# Mutating a nanobody against ribosome-binding factor A

The surface covered by the binder lay on ribosome-binding factor A from Schleiferiaceae. It consisted of β-strands carrying both hydrophobic and small hydroxyl side chains, bordered by loops and by helices rich in polar residues.

Target sequence: MKANRVARVESFLQEEFGSLFQKIGKNTFPGVLISVTAVKITPDLSIARIYLSVFPYEKHKDVKLYLDENYVAIKQEAAKLVGKHLRIMPDLHFLIDEAFEKEAEIDKLLKEGGENPIK

Starting nanobody sequence: DVQLVESGGGLVQPGGSLRLSCAASESIYKIPFIAWYRQGPGEQRELVAVIDSQGNTNYADSVKGRFTISRDNAKNMVYLLMSNLRPEDTAVYYCNRNGRPPWGQGTQVTVSS

Structure prediction before any mutation:
Amino acid sequence: MKANRVARVESFLQEEFGSLFQKIGKNTFPGVLISVTAVKITPDLSIARIYLSVFPYEKHKDVKLYLDENYVAIKQEAAKLVGKHLRIMPDLHFLIDEAFEKEAEIDKLLKEGGENPIK
Amino acid sequence: DVQLVESGGGLVQPGGSLRLSCAASESIYKIPFIAWYRQGPGEQRELVAVIDSQGNTNYADSVKGRFTISRDNAKNMVYLLMSNLRPEDTAVYYCNRNGRPPWGQGTQVTVSS
């Protein structure tokens, strides 16, 4: 039963954070889309990991810096969106989806095997 | 990697409409962004429209109000509905995930009398 509750909370948070980050992109980063690709929350609901993708990707460091510098304000905005549905606001961890870009870089290096400097 | 194949281009009169299709080789529901680009004669490729997995969109100023990007996850398709076409919309149109190679063959749109 905890797995079903966790999944429902993750889906709810993904929808609400999707709206929040759409506003942030529009208001703070004109021409940038910020997409919530996944939410992973601990079973006790104390920590939520919010996975984000940024388009164009080159803006991801600016977005990450903004989130880090404005964490308290963003958490307060998030609490207004979800506070009626969660008794305790989880700690938020924002992760820019560098795994896909790192996988693409690794694949590029392997694809250039005849030019692979590590071999 | 997901392959994206463009289709639906053609010759159309000014003021006309055309719908471009972007067919994906794999499921697109996990792909955060799919975008349309275009490259006119002697021009650099430019972003036209982008859609994320939640349906949020951005458009180049030159096409706002005339073009609509949409996605159909069940069919693994992204569309660009182009309305009120102008001669300056003439270009090869490409769909792409991140604005980087590899690029598809594209689909030619020509707006002429």

All structures, and all verdicts on whether binding rose, fell or held, were computed rather than measured. Numbering ran sequentially along each chain, without an antibody scheme.

In the starting model, binder F33 in CDR1 lay across target L33, S35, S53, V54 and F55. Binder A35, L47 and V50 also met target F55, while binder V50 and N58 touched target L33. Binder P32 rested on target T37 and S53, and binder N56 on target Q22. Each variant was made from the best design so far, called the working design.

## Variant 1: P32Y

P32Y was predicted to underperform the working design by a wide margin. The CDR1 proline had fitted against target T37 and S53, but with tyrosine the binder could not be placed reliably. Proline is compact and restrains the backbone, so added bulk or a looser loop may have been responsible.

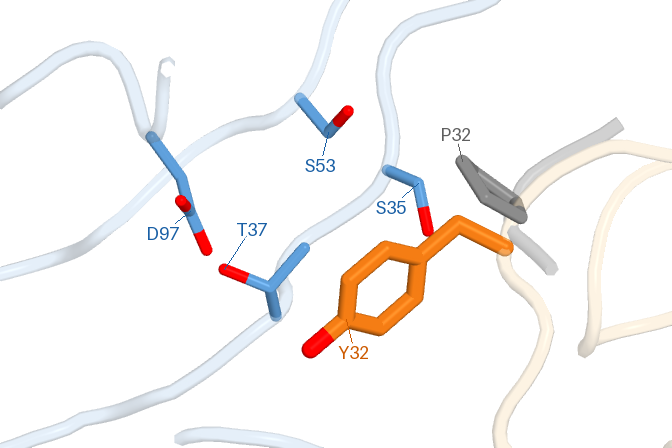
P32Y near target S35, T37, S53 and D97, with the old side chain in gray, the new one in orange and target residues in blue. The close-ups each come from a single predicted structure, whose polar contacts are dashed; a bond that most other predictions lack is treated as absent in the text.

## Variant 2: F33A and N56E

The expected effect of F33A with N56E on affinity was severely detrimental. Alanine removed the ring that had spanned the target strands, and glutamate put a charge where CDR2 had met target Q22. No dependable binding mode emerged. A cavity at binder position 33 was a plausible cause, but the mutations were not separated.

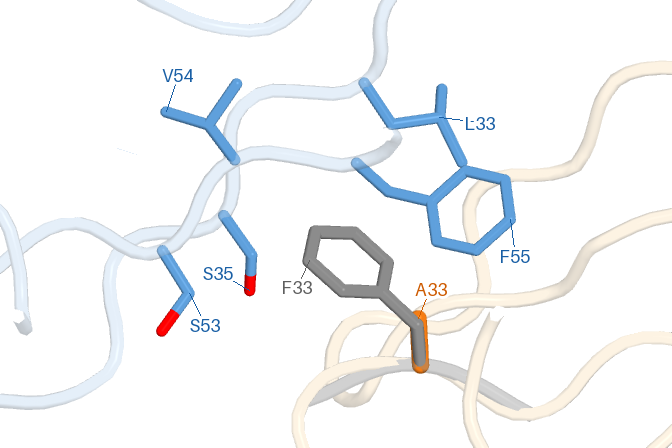
F33A, with the variant overlaid on the earlier design's pose, beside target L33, S35, S53, V54 and F55.

## Variant 3: V50F

Carrying V50F, the binder was greatly impaired in modelled binding relative to the working design. The CDR2 valine had nestled against target L33 and F55, and the phenylalanine variant found no convincing placement. Both side chains are hydrophobic, which suggested that the space was too small for a ring.

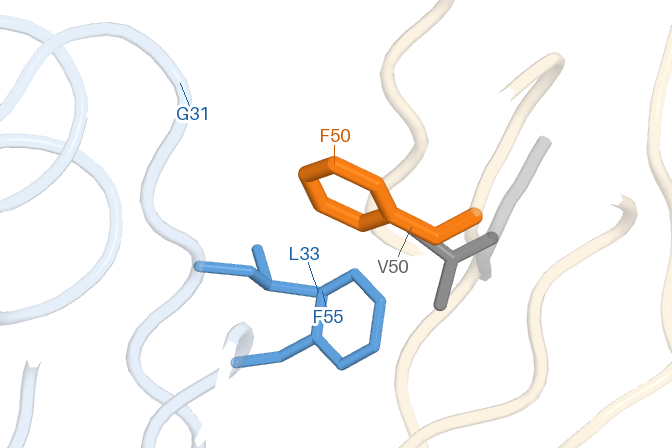
V50F beside target G31, L33 and F55.

## Variant 4: F33W

The F33W variant was predicted to bind the target far less avidly than the working design. Tryptophan kept an aromatic group where phenylalanine had covered target L33, F55 and their neighbours, yet the binder's position became uncertain. The larger indole probably did not fit this central site.

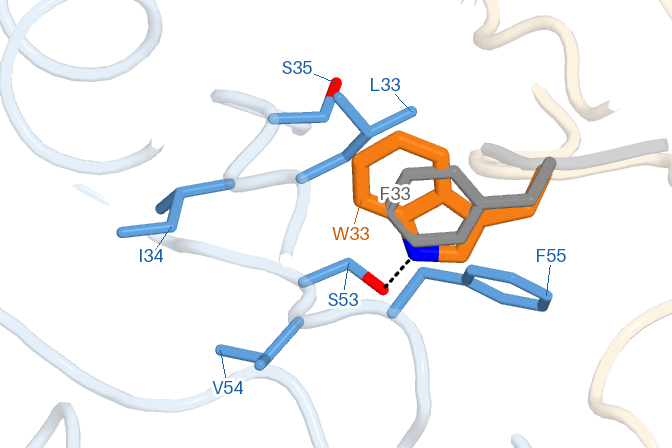
F33W with target L33, I34, S35, S53, V54 and F55.

## Variant 5: F33L and S53F

The variant with F33L and S53F bound much worse in the prediction. A branched leucine replaced the flat ring over the target strands, and a bulky ring replaced binder S53, a CDR2 residue that had only grazed target S35. The model was too uncertain to show new contacts, and either mutation could have done the damage.

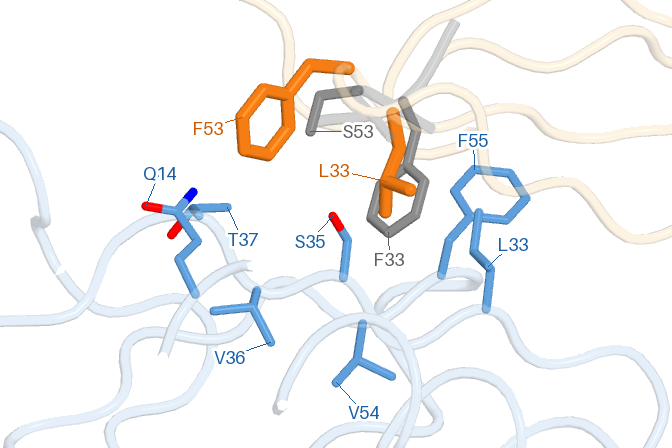
Binder mutations F33L and S53F among target Q14, L33, S35, V36, T37, V54 and F55.

## Variant 6: F33Y

F33Y fell short of the working design in computed binding. Tyrosine still lay against target L33 and F55, and it added hydrogen bonds to target S35 and S53, including the latter's backbone. However, the binder shifted: its P32 left target T37 and S53 for F100, its L47 reached target G31, and its D52 met target L33. Making room for the hydroxyl may have cost more than the hydrogen bonds returned.

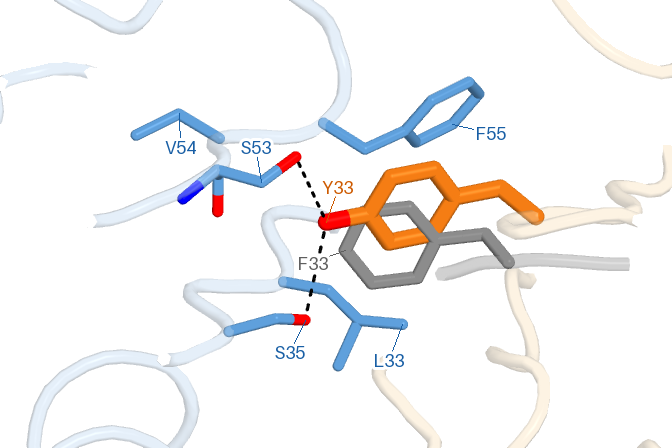
F33Y beside target L33, S35, S53, V54 and F55.

## Variant 7: S53N

The predicted effect of binder mutation S53N on affinity was beneficial. Where serine had scarcely reached target S35, asparagine formed a hydrogen bond with it. The slightly longer amide apparently closed the gap to this strand hydroxyl. S53N was carried into the working design.

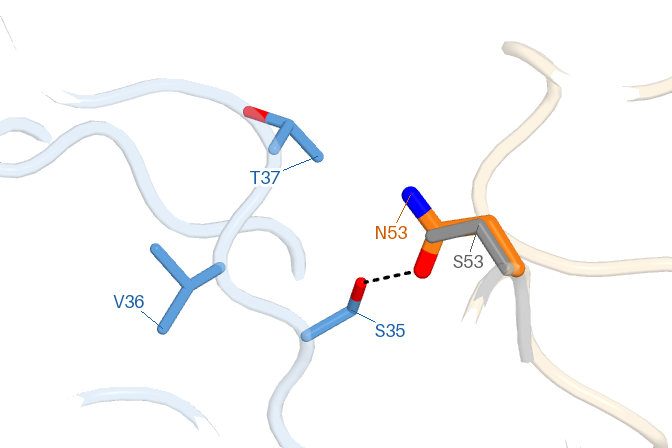
Binder mutation S53N next to target S35, V36 and T37.

## Variant 8: N53K

With N53K, the binder was impaired in predicted binding. Lysine lost the hydrogen bond to target S35 and only brushed S35 and T37, perhaps being too long and flexible for so close a partner. Elsewhere, binder R97 gained contact with target F100 and a salt bridge to target E103, while binder D1 came near the like charge of that glutamate.

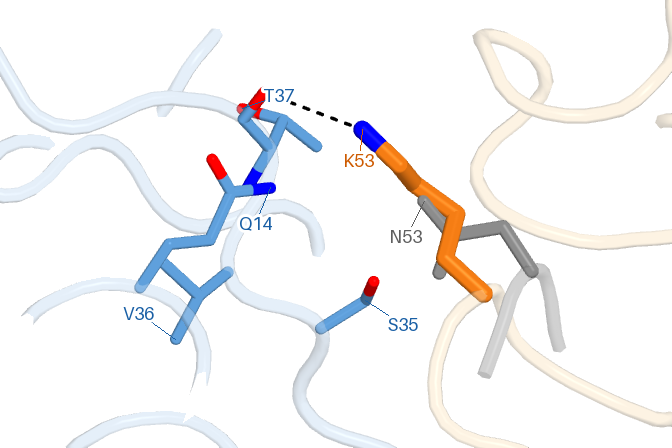
N53K near target Q14, S35, V36 and T37.

## Variant 9: N58D

The N58D variant was expected to bind less avidly than the working design, in which this CDR2 asparagine touched target G31 and L33 and hydrogen-bonded to the G31 backbone. Aspartate made only glancing contact with target G31, V32 and L33. Unlike an amide, a carboxylate cannot donate a hydrogen bond to a backbone carbonyl, which may explain the loss. A new hydrogen bond from binder N56 to target Q22 did not make up for it.

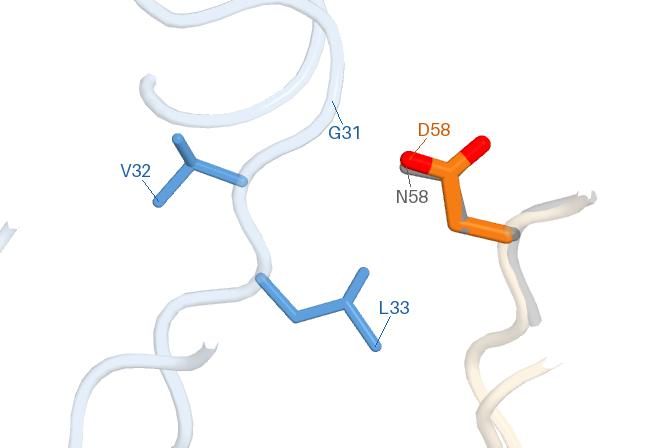
N58D beside target G31, V32 and L33.

## Variant 10: N98D and R100H

The variant with N98D and R100H, both in CDR3, was modelled to bind about as well as the working design. Binder N98 had no persistent partner, and aspartate just skimmed target F55. Histidine gave up the arginine's faint contact with target Y57. Only marginal contacts changed, and neither mutation was kept.

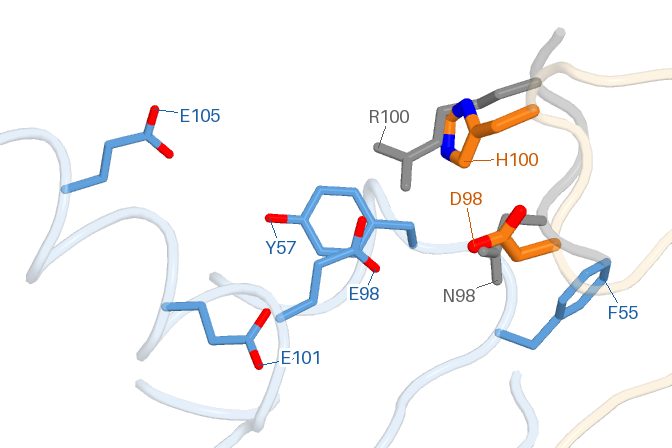
Binder mutations N98D and R100H with target F55, Y57, E98, E101 and E105.

## Variant 11: F33T and N56G

F33T with N56G trailed far behind the working design in predicted binding. Threonine offered much less surface than the ring that had covered the target strands, and glycine removed the side chain that had met target Q22. The binder had no trustworthy placement, possibly through lost packing at either site or both.

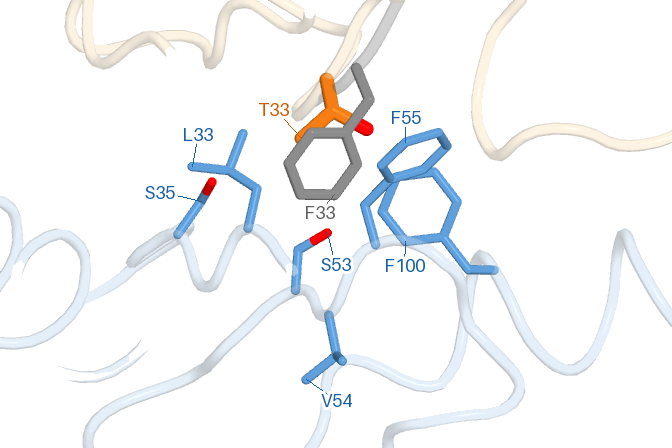
F33T with target L33, S35, S53, V54, F55 and F100.

## Variant 12: P32Q

The computed effect of P32Q on affinity was detrimental. Glutamine traded the proline's packing against target T37 and S53 for a hydrogen bond to target S35. Binder D52 also bonded to that serine and met target L33, and binder N58 bonded to the target V32 backbone, but binder N53 lost its bond to target S35. Together with P32Y, this suggested that proline's shape or rigidity mattered more than extra polar contacts.

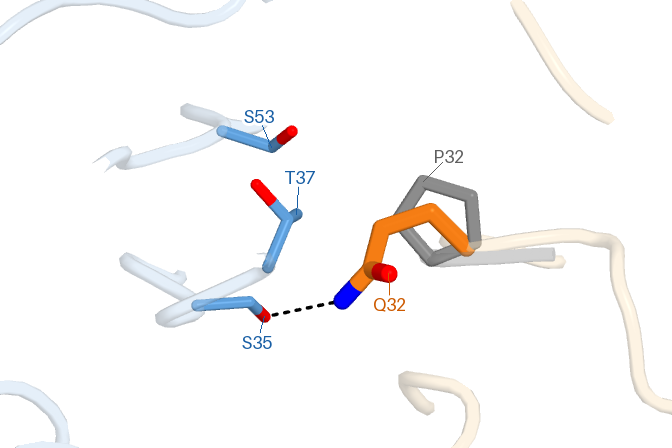
P32Q beside target S35, T37 and S53.

## Variant 13: Q54T

Carrying Q54T, the binder was predicted to be weaker than the working design. The CDR2 glutamine had rested on target G18, whereas threonine made no lasting contact. Glycine leaves a helix surface exposed, and the short, branched threonine probably could not reach it.

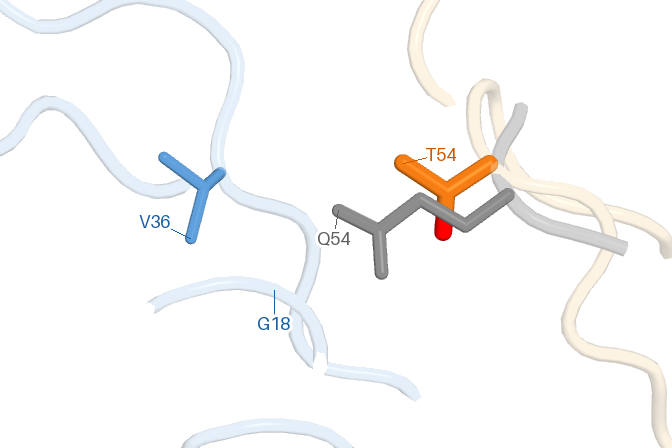
Q54T near target G18 and V36.

## Variant 14: D52E

The D52E variant was expected to bind less avidly than the working design. The CDR2 aspartate had lightly touched target L33 and S35. Glutamate pressed against target S35 and hydrogen-bonded to it, and binder N56 gained a hydrogen bond to target Q22. These added contacts did not explain the decline.

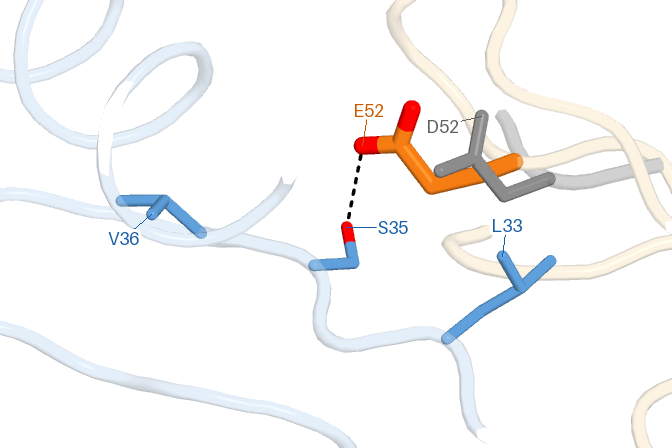
D52E with target L33, S35 and V36.

## Variant 15: R100K

The R100K variant bound about as well in the prediction. Lysine kept the positive charge in CDR3 but dropped the arginine's slight contact with target Y57. As with the earlier histidine, that contact seemed to matter little. The working design retained R100.

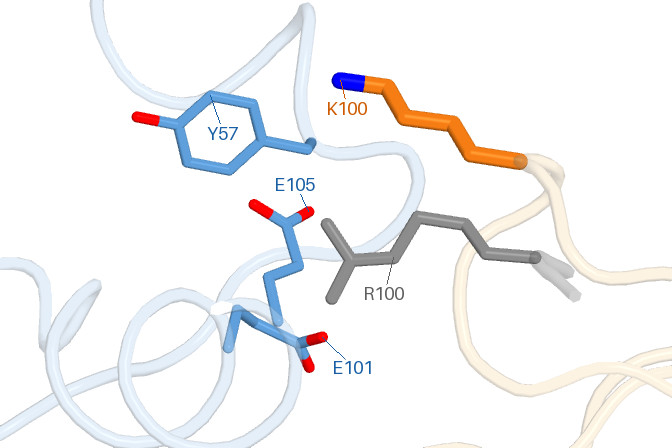
R100K near target Y57, E101 and E105.

## Variant 16: N56F

N56F was predicted to outperform the working design. The CDR2 asparagine had leaned on target Q22, and phenylalanine covered both Q22 and G18. Binder D52 also settled against target S35. A flat ring probably suited the open helix face at the glycine. N56F joined S53N in the working design.

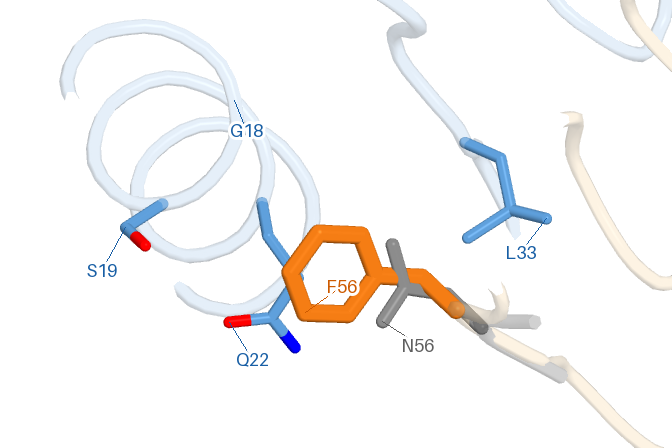
N56F beside target G18, S19, Q22 and L33.

## Variant 17: F33Q and P102E

The expected effect of F33Q with P102E on affinity was beneficial, and both were carried forward. Glutamine gave up much of the ring's packing but still lay against target F55, and it hydrogen-bonded to target S35 and to the side chain and backbone of target S53. Binder position 102, in CDR3, had no stable contact before or after.

CDR2 adjusted as well. Binder D52 gained contact with target L33 and a hydrogen bond to target S35, while binder N53 lost its bond to that serine. Binder F56 extended onto target S19, and binder N58 ceased packing against target G31 and L33.

Tyrosine had found the same polar partners while displacing the binder, so the slimmer, flexible glutamine may have reached them more comfortably. The contacts pointed to F33Q, but neither mutation was tested alone.

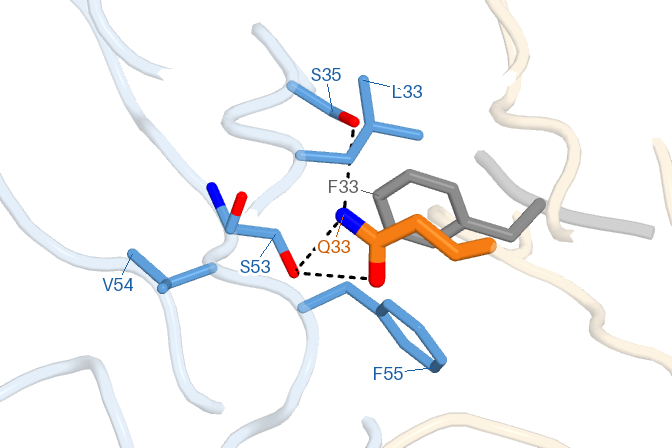
F33Q with target L33, S35, S53, V54 and F55.

## Variant 18: N98L and R100L

Carrying N98L and R100L, the binder was severely impaired in modelled binding. By this stage binder N98 was well engaged, hydrogen-bonding to target E101 and the backbones of target V54 and Y57, and lying against target F55 and Y57. Leucine touched target Y57 and E101 but could form none of those bonds. At binder position 100, only a fleeting contact with target A104 disappeared. Loss of the amide was therefore the likelier cause, though it was not isolated.

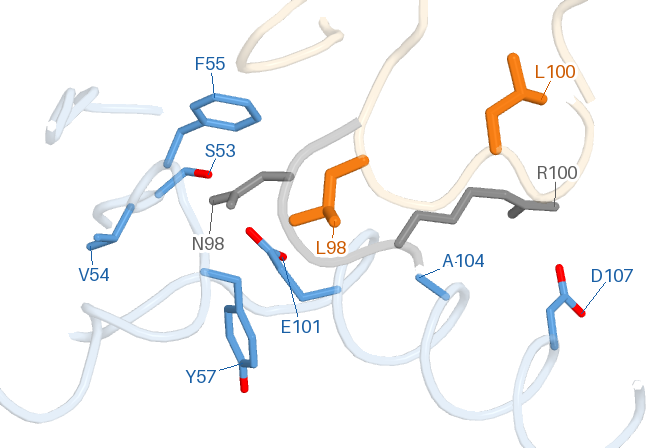
N98L and R100L among target S53, V54, F55, Y57, E101, A104 and D107.

## Variant 19: P101E

The P101E variant was predicted to bind about as well as the working design. Neither proline nor glutamate at this CDR3 position held a consistent contact with the target, so the new charge apparently had little to act on. The mutation was not kept.

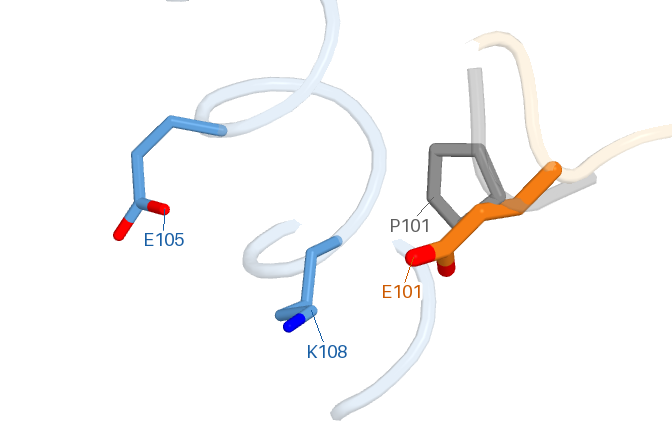
Binder mutation P101E near target E105 and K108.

## The final design

The best design was variant 17, which carried S53N, N56F, F33Q and P102E. It was predicted to bind far better than the starting nanobody, and its interface was modelled with confidence.

Final sequence: DVQLVESGGGLVQPGGSLRLSCAASESIYKIPQIAWYRQGPGEQRELVAVIDNQGFTNYADSVKGRFTISRDNAKNMVYLLMSNLRPEDTAVYYCNRNGRPEWGQGTQVTVSS

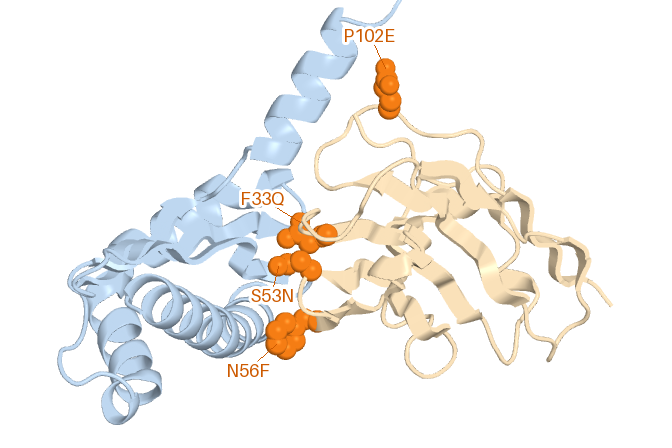
The whole final complex, with the target in pale blue, the binder in pale orange and the side chains that differ from the start as orange spheres.

## What this target wanted from a binder

The predictions favored closely fitted, modestly sized side chains over the strands. Binder A35, V50 and framework L47 gathered around target F55, binder V50 also covered target L33, and binder P32 sat on target T37 and S53. At binder position 33, the best design used a glutamine, introduced alongside P102E, that touched target F55 while bonding to target S35 and S53.

Around this core, the models favored an aromatic ring at binder position 56, over target G18, S19 and Q22, and an aspartate at binder position 52, bonded to target S35. They also favored amides that could reach exposed backbone: in the final model, binder N53 bonded to target V36, Q54 to target Q14, N58 to target V32, and N98 to target V54 and Y57. Binder positions 100 to 102 contributed little direct contact.

The predictions argued against larger aromatics at binder positions 32, 33 and 50, and against exchanging the engaged amides for charged, shorter or purely hydrophobic side chains. Alanine, leucine and threonine at binder position 33 also fared badly, though each came with a second mutation. New hydrogen bonds alone were not enough, since F33Y, P32Q and D52E each gained one to target S35 and each lowered predicted binding.